# Review of minibinder variants against a Bacillaceae dUTPase

Target dUTPase sequence: MDWQSLFSMQRQLDSYIESNHNLSDKDLFQEKYLALLVELGELANETRCFKFWSNKARSSKEVILEEYVDGIHFMLSLGLEKGLVYTSTTPLVLVDLTETELFNNVFEDCVSFKNNPSQTNYERLFQGYLLLGLKLGFEEEDIYKAYMKKNEVNYKRQNNGY

Starting minibinder sequence: MSELEKRIARTRRSMKDLHQEAYVLIKAAVEAMDKHDEARAAGDVEGARAFKAETRTLEARMIRVAARLAVLRQQDREDVVELQ

Structure prediction before any mutation:
Amino acid sequence: MDWQSLFSMQRQLDSYIESNHNLSDKDLFQEKYLALLVELGELANETRCFKFWSNKARSSKEVILEEYVDGIHFMLSLGLEKGLVYTSTTPLVLVDLTETELFNNVFEDCVSFKNNPSQTNYERLFQGYLLLGLKLGFEEEDIYKAYMKKNEVNYKRQNNGY
Amino acid sequence: MSELEKRIARTRRSMKDLHQEAYVLIKAAVEAMDKHDEARAAGDVEGARAFKAETRTLEARMIRVAARLAVLRQQDREDVVELQ
């Protein structure tokens, strides 16, 4: 995966949104942080991994991927708000952890990053989110295509002035 | 209108045009990726290769548009500060 390309595209989209809403000079870190937390919760809801009291089936893989990619958008945007980009080349390896454990790890990394928005904490958060995606069964090419489709929708929305 | 105000207007028009170019490129890239998947499913190896190459070309063009927008955004910020 060429993450530099996705960061460039996200920077462009963020600039477009912020310009359209007269927010170009605003610090949006707190808003983007909350948005990421909300997306993580929505993703968890679609997986239903934590609902030990229910036998209800999880959402389709396509629905879960769509929520996962919404998290990718906010992950990229949050890093850019602090001038940080994901540069690690460390291969992801599937771990012997449950989806619930991986979600909890990502939430912990979110708090660590919010409290100290360093390159190290950003890479830990980003890598933890990618590991969650691997556990959910998403390959990098699936994520890339879904990101581009969502990016098209976001641009169309901005062009129409919603 | 001052020359500085005219430059700001020109910069902002150029940025608007580049955002529209970005949309056209993103849409074309999504279409090429869909055609690649269709070609692969049909066993069209040469077609799949061609659509993948088209996707890579469109990605490169999108990156160049992003770079141009970054330059113009910085110029707009500097010009607005100078106007004040």
């Amino acid at each position: 995966m060429d993450w530099q390309s996705l960061f460039s595209m996200q920077r462009q989209l963020d600039s477009y949104i912020e310009s359209n809403h007269n927010l170009s000079d605003k610090d949006l870190f707190q808003e983007k942080y909350l948005a990421l937390l909300v997306e993580l919760g929505e993703l968890a809801n679609e997986t239903r991994c934590f609902k030990f009291w229910s036998n209800k089936a999880r959402s389709s893989k396509e629905v879960i991927l769509e929520e996962y990619v919404d998290g990718i958008h906010f992950m990229l945007s949050l890093g850019l708000e602090k001038g940080l980009v994901y540069t690690s080349t460390t291969p992801l390896v599937l771990v012997d952890l449950t989806e619930t454990e991986l979600f909890n790890n990502v939430f912990e990394d979110c708090v660590s990053f919010k409290n100290n928005p360093s390159q190290t904490n950003y890479e830990r958060l980003f890598q933890g989110y990618l590991l969650l995606g691997l556990k959910l069964g998403f390959e990098e090419e699936d994520i890339y295509k879904a990101y581009m489709k969502k990016n098209e929708v976001n641009y169309k929305r901005q062009n129409n002035g919603y | 209108m001052s020359e500085l105000e005219k430059r700001i207007a020109r910069t902002r028009r150029s940025m608007k045009d580049l955002h529209q170019e970005a949309y056209v490129l993103i849409k074309a890239a999504v279409e090429a990726m869909d055609k690649h998947d269709e070609a692969r499913a049909a066993g069209d190896v040469e077609g799949a290769r061609a659509f993948k190459a088209e996707t890579r070309t469109l990605e490169a063009r999108m990156i160049r548009v992003a770079a141009r927008l970054a330059v113009l955004r910085q110029q707009d910020r500097e010009d607005v500060v100078e106007l004040q």

All structures and binding outcomes here were predicted from modeled complexes, not measured.

1. The first variant made His19→Val and Asp37→Trp in helix 1 of the starting binder, the initial reference. His19 had rested against target Tyr16, and Asp37 had formed a salt bridge with target Lys145. The predicted binding outlook was neutral, so neither mutation was kept. The binder shifted, with Val19 meeting target Asn159 and Trp37 covering target Glu140, Glu141, Tyr144 and Lys145. Packing on target Tyr155 was lost, which may have offset these gains.

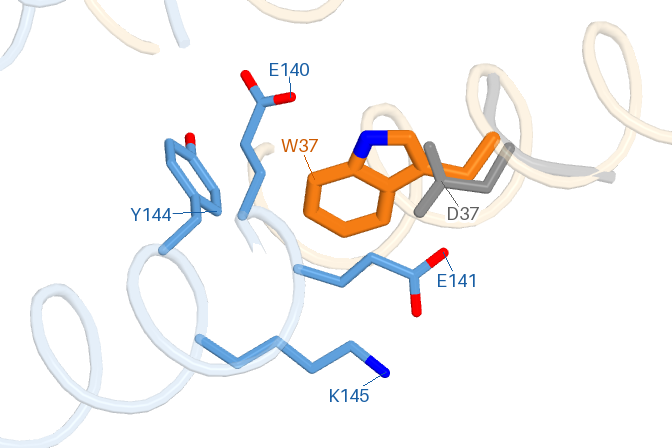
Asp37→Trp near target Glu140, Glu141, Tyr144 and Lys145, with the old binder laid onto the new pose, the old side chain gray, the new one orange and target residues blue. Each close-up shows one of several predicted models, with close polar atoms joined by dashes; a bond that most other predictions lack is treated as absent in the text.

2. Ile26→Met in helix 1 was paired with Glu59→Leu in helix 2. Ile26 had nestled among target Met148, Asn151, Glu152 and Tyr155, while Glu59 had hydrogen-bonded to target Tyr144. This variant was expected to bind far less avidly than the reference. No reliable pose emerged. Leucine cannot make that hydrogen bond, and flexible methionine may have fitted poorly, but their effects were not separated.

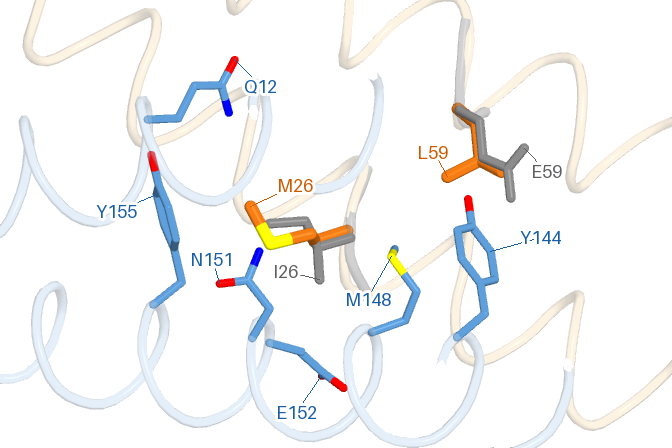
Ile26→Met and Glu59→Leu with target Gln12, Tyr144, Met148, Asn151, Glu152 and Tyr155.

3. Met33→Ser shortened a helix 1 side chain that had lain across target Tyr144, Lys145 and Met148. In predicted binding, this was a step backward. The binder could not be placed with confidence, probably because serine was too small and polar to cover that largely nonpolar patch.

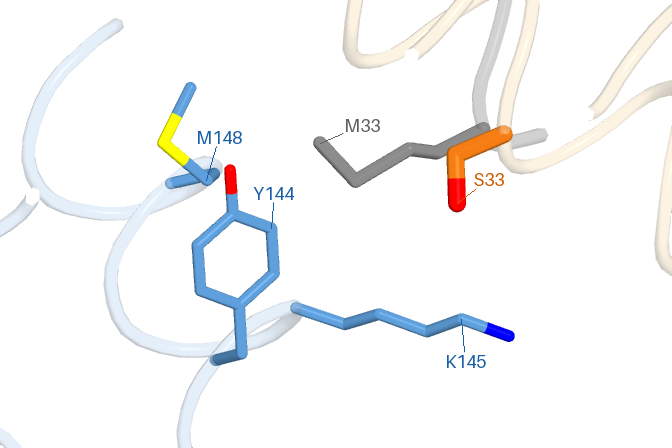
Met33→Ser beside target Tyr144, Lys145 and Met148.

4. Asp34→Gln and Leu69→Gln changed both helices. Asp34 had formed salt bridges with target Lys145 and Lys149, and Leu69 had leaned on target Gln12. With both swapped in, the modeled binder ended up binding much like the reference. Gln34 had no stable partner, while Gln69 hydrogen-bonded to target Gln12. Either the salt bridges mattered little or the new bond compensated.

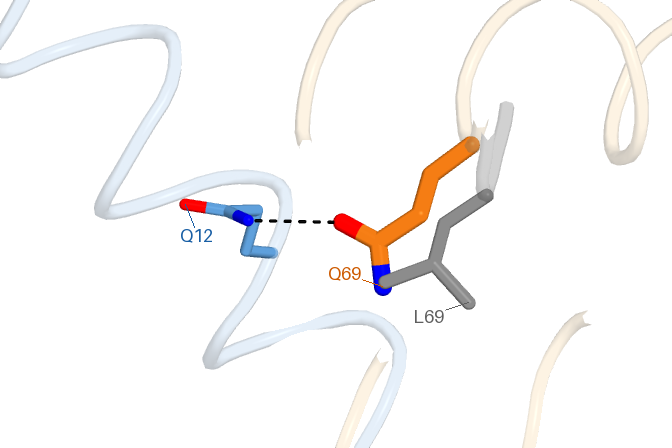
Leu69→Gln beside target Gln12.

5. Gln20→Glu altered a helix 1 residue that had only grazed target Asn159, and Arg77→Lys a helix 2 residue with no lasting target contact. In summary, the prediction was a neutral change. Contacts stayed as they were, suggesting that both positions were too peripheral here for such modest substitutions to register.

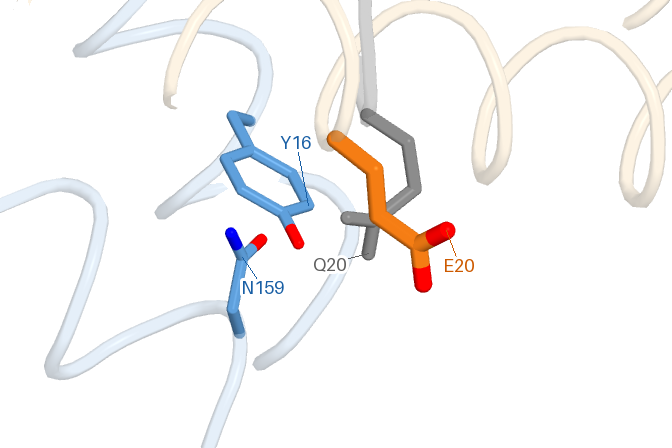
Gln20→Glu near target Tyr16 and Asn159.

6. Met33→Glu put a charge where methionine had covered target Tyr144, Lys145 and Met148. Computed affinity fell relative to the reference, and the pose was uncertain. Although glutamate is longer than serine and could in principle pair with the lysine, both replacements lost ground, pointing to a need for nonpolar bulk.

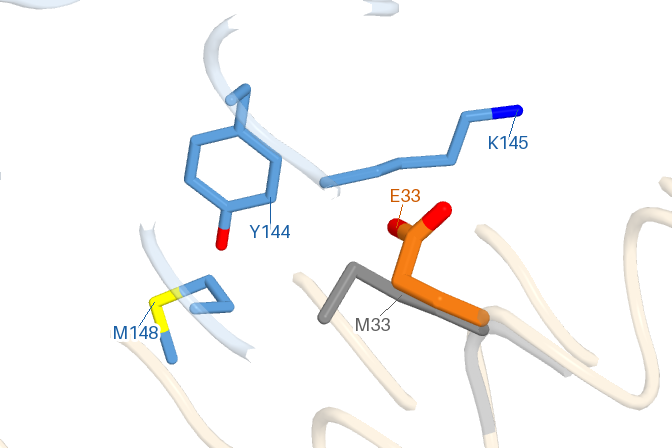
Met33→Glu beside target Tyr144, Lys145 and Met148.

7. Lys16→His accompanied Arg73→Met. Lys16, in helix 1, had lacked a consistent partner; Arg73, in helix 2, had hydrogen-bonded to target Ser15 and the backbone of target Ser24. The predicted binding outlook was positive, and this variant became the reference. Met73 packed against target Arg11 and Ser15, while His16 brushed target Tyr16. Binder His19 also reached target Ser15, and binder Gln20 hydrogen-bonded to target Tyr16. Removing a positive charge near target Arg11 may have helped, though neither mutation was tested alone.

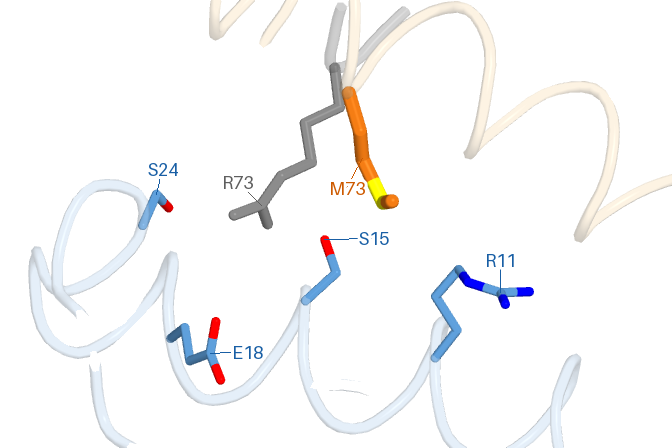
Arg73→Met among target Arg11, Ser15, Glu18 and Ser24.

8. His19→Ser was combined with Ile26→Met. His19 had touched target Ser15 and Tyr16, and Ile26 had sat among target Met148, Asn151, Glu152 and Tyr155. The variant was expected to bind far less avidly than the reference, and it gave no dependable pose. Sharing Met26 with variant 2 made that residue the likelier cause, without proving it.

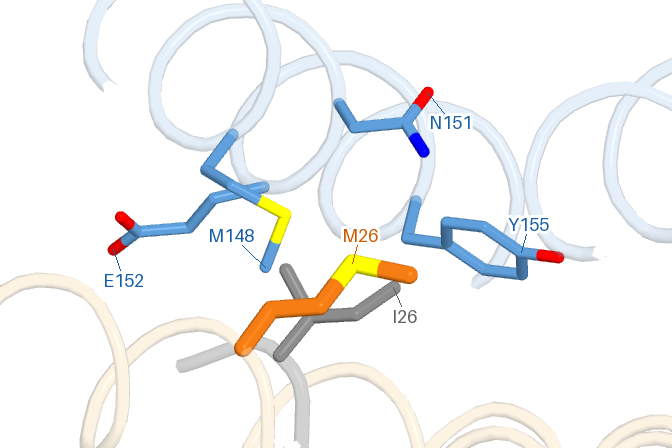
Ile26→Met among target Met148, Asn151, Glu152 and Tyr155.

9. Tyr23→Phe and Lys27→Ser lay a turn apart on helix 1. Tyr23 had packed against target Tyr155 and Lys156, and Lys27 against target Glu152. For predicted binding, the pair was neither a gain nor a loss. Phe23 kept the ring's contacts and Ser27 hydrogen-bonded to target Glu152, so the tyrosine hydroxyl and lysine charge appeared dispensable.

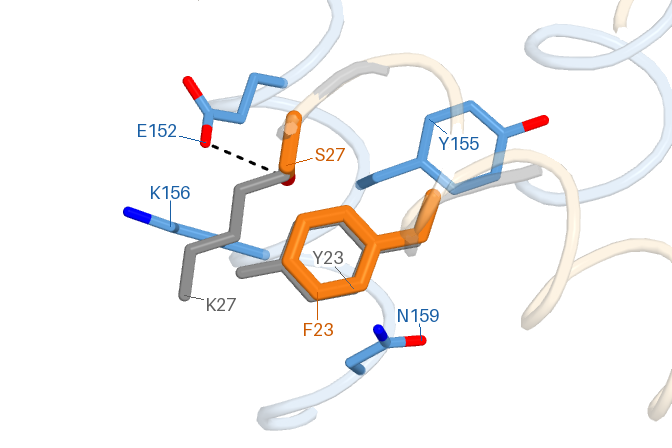
Tyr23→Phe and Lys27→Ser with target Glu152, Tyr155, Lys156 and Asn159.

10. His19→Asp came with Ile63→Leu. His19 had contacted target Ser15 and Tyr16, whereas Ile63, in helix 2, had scarcely reached target Ser5. The swaps yielded a stronger predicted binder, which became the reference. Asp19 stayed against target Tyr16, and Leu63 settled onto target Ser5. Binder Leu18 gained a backbone hydrogen bond with target Gln12, and binder Ala66 moved its packing from target Gln12 to Ser8. A closer fit along this target helix plausibly explained the joint gain.

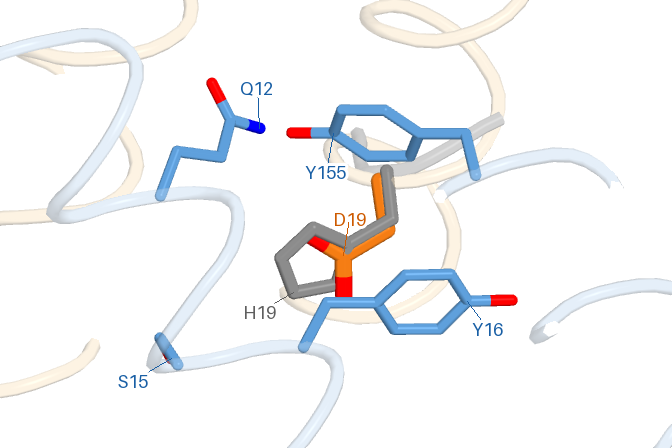
His19→Asp near target Gln12, Ser15, Tyr16 and Tyr155.

11. Ala22→Arg enlarged a helix 1 residue whose methyl group had sat against target Tyr155. Overall, the prediction was a large setback. No trustworthy pose was found, most likely because a long, charged side chain could not fit where the helices approached so closely.

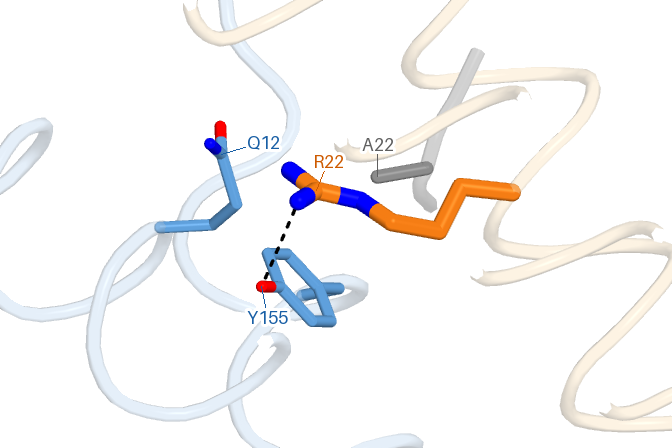
Ala22→Arg near target Gln12 and Tyr155.

12. Tyr23→Met replaced the ring lying on target Tyr155 and Lys156, while Asp34→Glu lengthened the acid paired with target Lys145 and Lys149. Computed affinity fell steeply relative to the reference, and the binder's placement became unclear. Since phenylalanine had been tolerated at position 23, loss of the aromatic ring was a plausible cause.

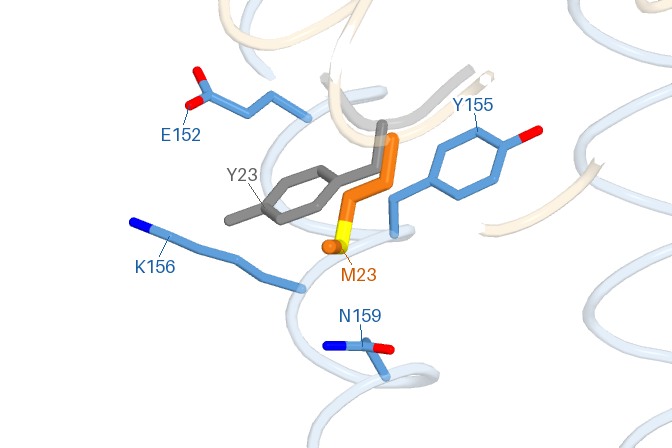
Tyr23→Met near target Glu152, Tyr155, Lys156 and Asn159.

13. Arg40→Lys was tried with Met73→Phe. Arg40, in helix 1, had just skimmed target Glu141, and Met73 had rested on target Ser15. The predicted binding outlook was strongly negative. Lys40 made no persistent contact, Phe73 touched target Ser15 and Ser24, and the backbone hydrogen bond between binder Leu18 and target Gln12 disappeared. The rigid ring may have disturbed the fit, but the contacts did not explain so large a drop.

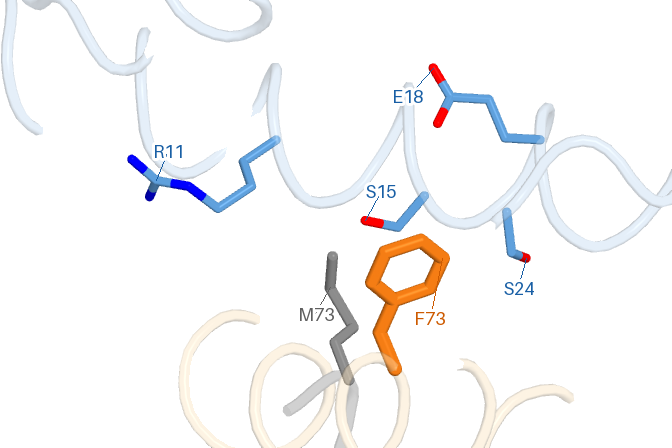
Met73→Phe among target Arg11, Ser15, Glu18 and Ser24.

14. Leu69→His alone changed the helix 2 residue lying against target Gln12. This binder was expected to bind far more avidly than the reference, and replaced it. His69 packed against the same glutamine, so its contacts left the gain unexplained. A flat, polar ring may have suited the amide better; polarity alone seemed insufficient, as Gln69 had brought no net gain in variant 4.

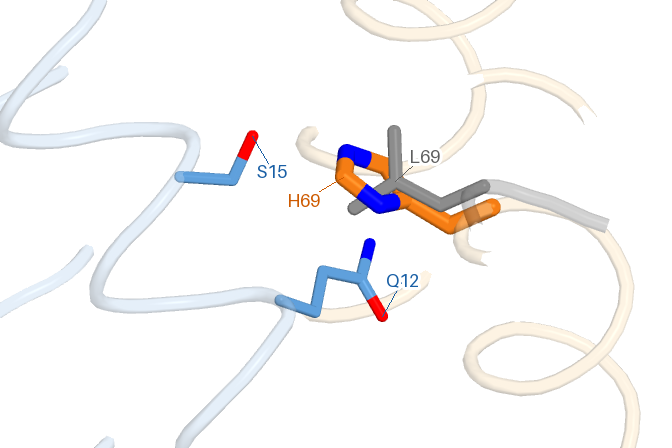
Leu69→His beside target Gln12 and Ser15.

15. Ile26→Leu was paired with Asp34→Glu. Ile26 had contacted target Met148, Asn151, Glu152 and Tyr155, and Asp34 had bridged target Lys145 and Lys149. In predicted binding, the variant neither gained nor lost. Leu26 preserved the packing, suggesting that either branched side chain fitted. Glu34 gave up the salt bridges and only grazed target Lys149; its tolerance here further implicated Met23 in variant 12.

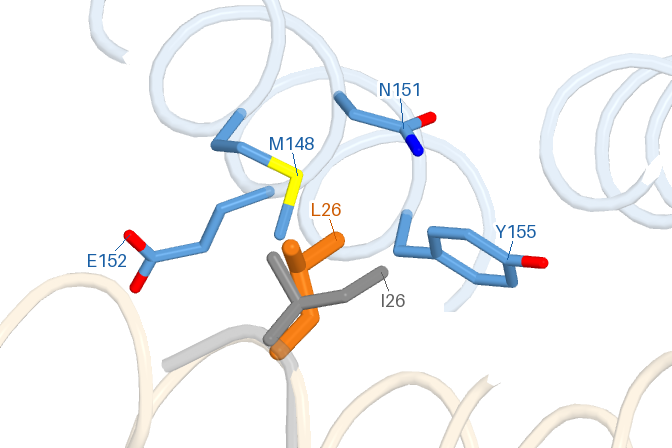
Ile26→Leu among target Met148, Asn151, Glu152 and Tyr155.

16. Asp19→Asn and Val65→Asn placed an amide on each helix. Asp19 had by now hydrogen-bonded to target Gln12 as well as touching target Tyr16, while Val65 had lightly brushed the same glutamine. With these swaps, modeled binding ended up about equal to the reference. Both asparagines hydrogen-bonded to target Gln12, but binder Leu18 lost its backbone bond there and binder His16 no longer packed against target Tyr16, perhaps an even trade.

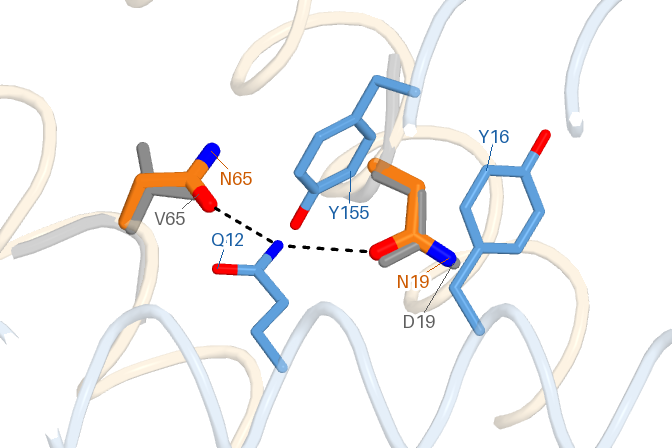
Asp19→Asn and Val65→Asn with target Gln12, Tyr16 and Tyr155.

17. Asp19→Pro came with Lys27→Arg. Asp19 had engaged target Gln12 and Tyr16, and Lys27 had lain against target Glu152. The prediction amounted to a setback. Arg27 kept that contact, and binder His69 gained a hydrogen bond to target Gln12, but Pro19 touched only target Tyr16. Nearby binder His16, Leu18 and Gln20 all lost interactions, consistent with proline distorting helix 1.

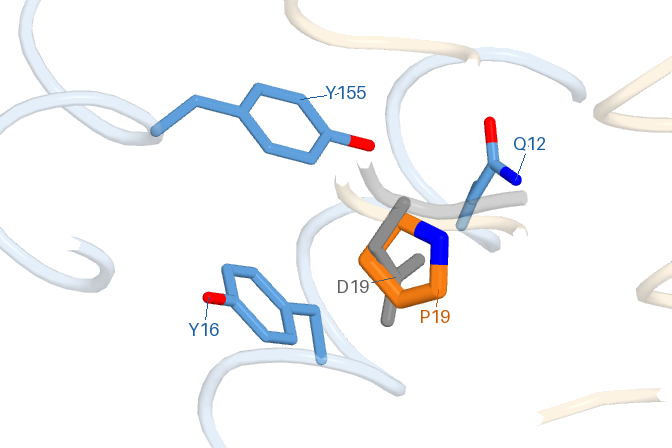
Asp19→Pro near target Gln12, Tyr16 and Tyr155.

The best design was variant 14, which carried Lys16→His, His19→Asp, Ile63→Leu, Leu69→His and Arg73→Met. It was predicted to bind far better than the start, with a confidently modeled interface.

Final sequence: MSELEKRIARTRRSMHDLDQEAYVLIKAAVEAMDKHDEARAAGDVEGARAFKAETRTLEARMLRVAARHAVLMQQDREDVVELQ

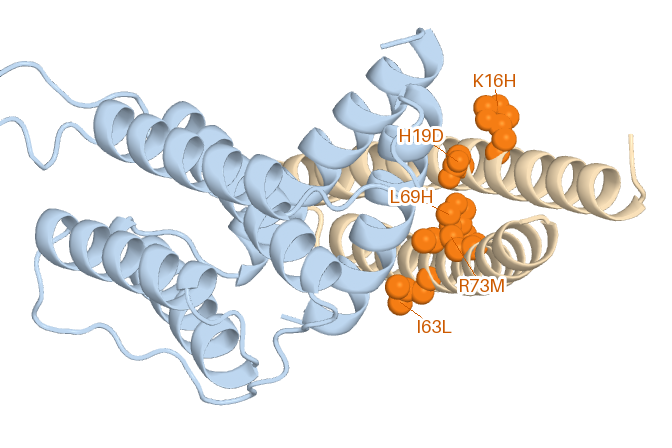
The whole final complex, with the target pale blue, the binder pale orange and side chains that differ from the start as orange spheres.

The predictions favored a nonpolar face on binder helix 1 against the target stretch from Tyr144 to Lys156: a small residue at 22, an aromatic ring at 23, isoleucine or leucine at 26, and methionine at 33. Binder Val30 and Met62, never varied, added packing around target Met148, and binder Glu59 hydrogen-bonded to target Tyr144. The salt bridges from binder Asp34 and Asp37 appeared replaceable.

The predicted gains came opposite the target helix running through Ser5, Gln12 and Tyr16. Binder His69 had the clearest support, while Met73 with His16, and Asp19 with Leu63, were favored as pairs; asparagine also seemed acceptable at 19. The predictions argued directly against arginine at binder position 22 and serine or glutamate at 33. On the less certain evidence of paired mutations, they also disfavored methionine at 23 or 26, phenylalanine at 73 and proline at 19.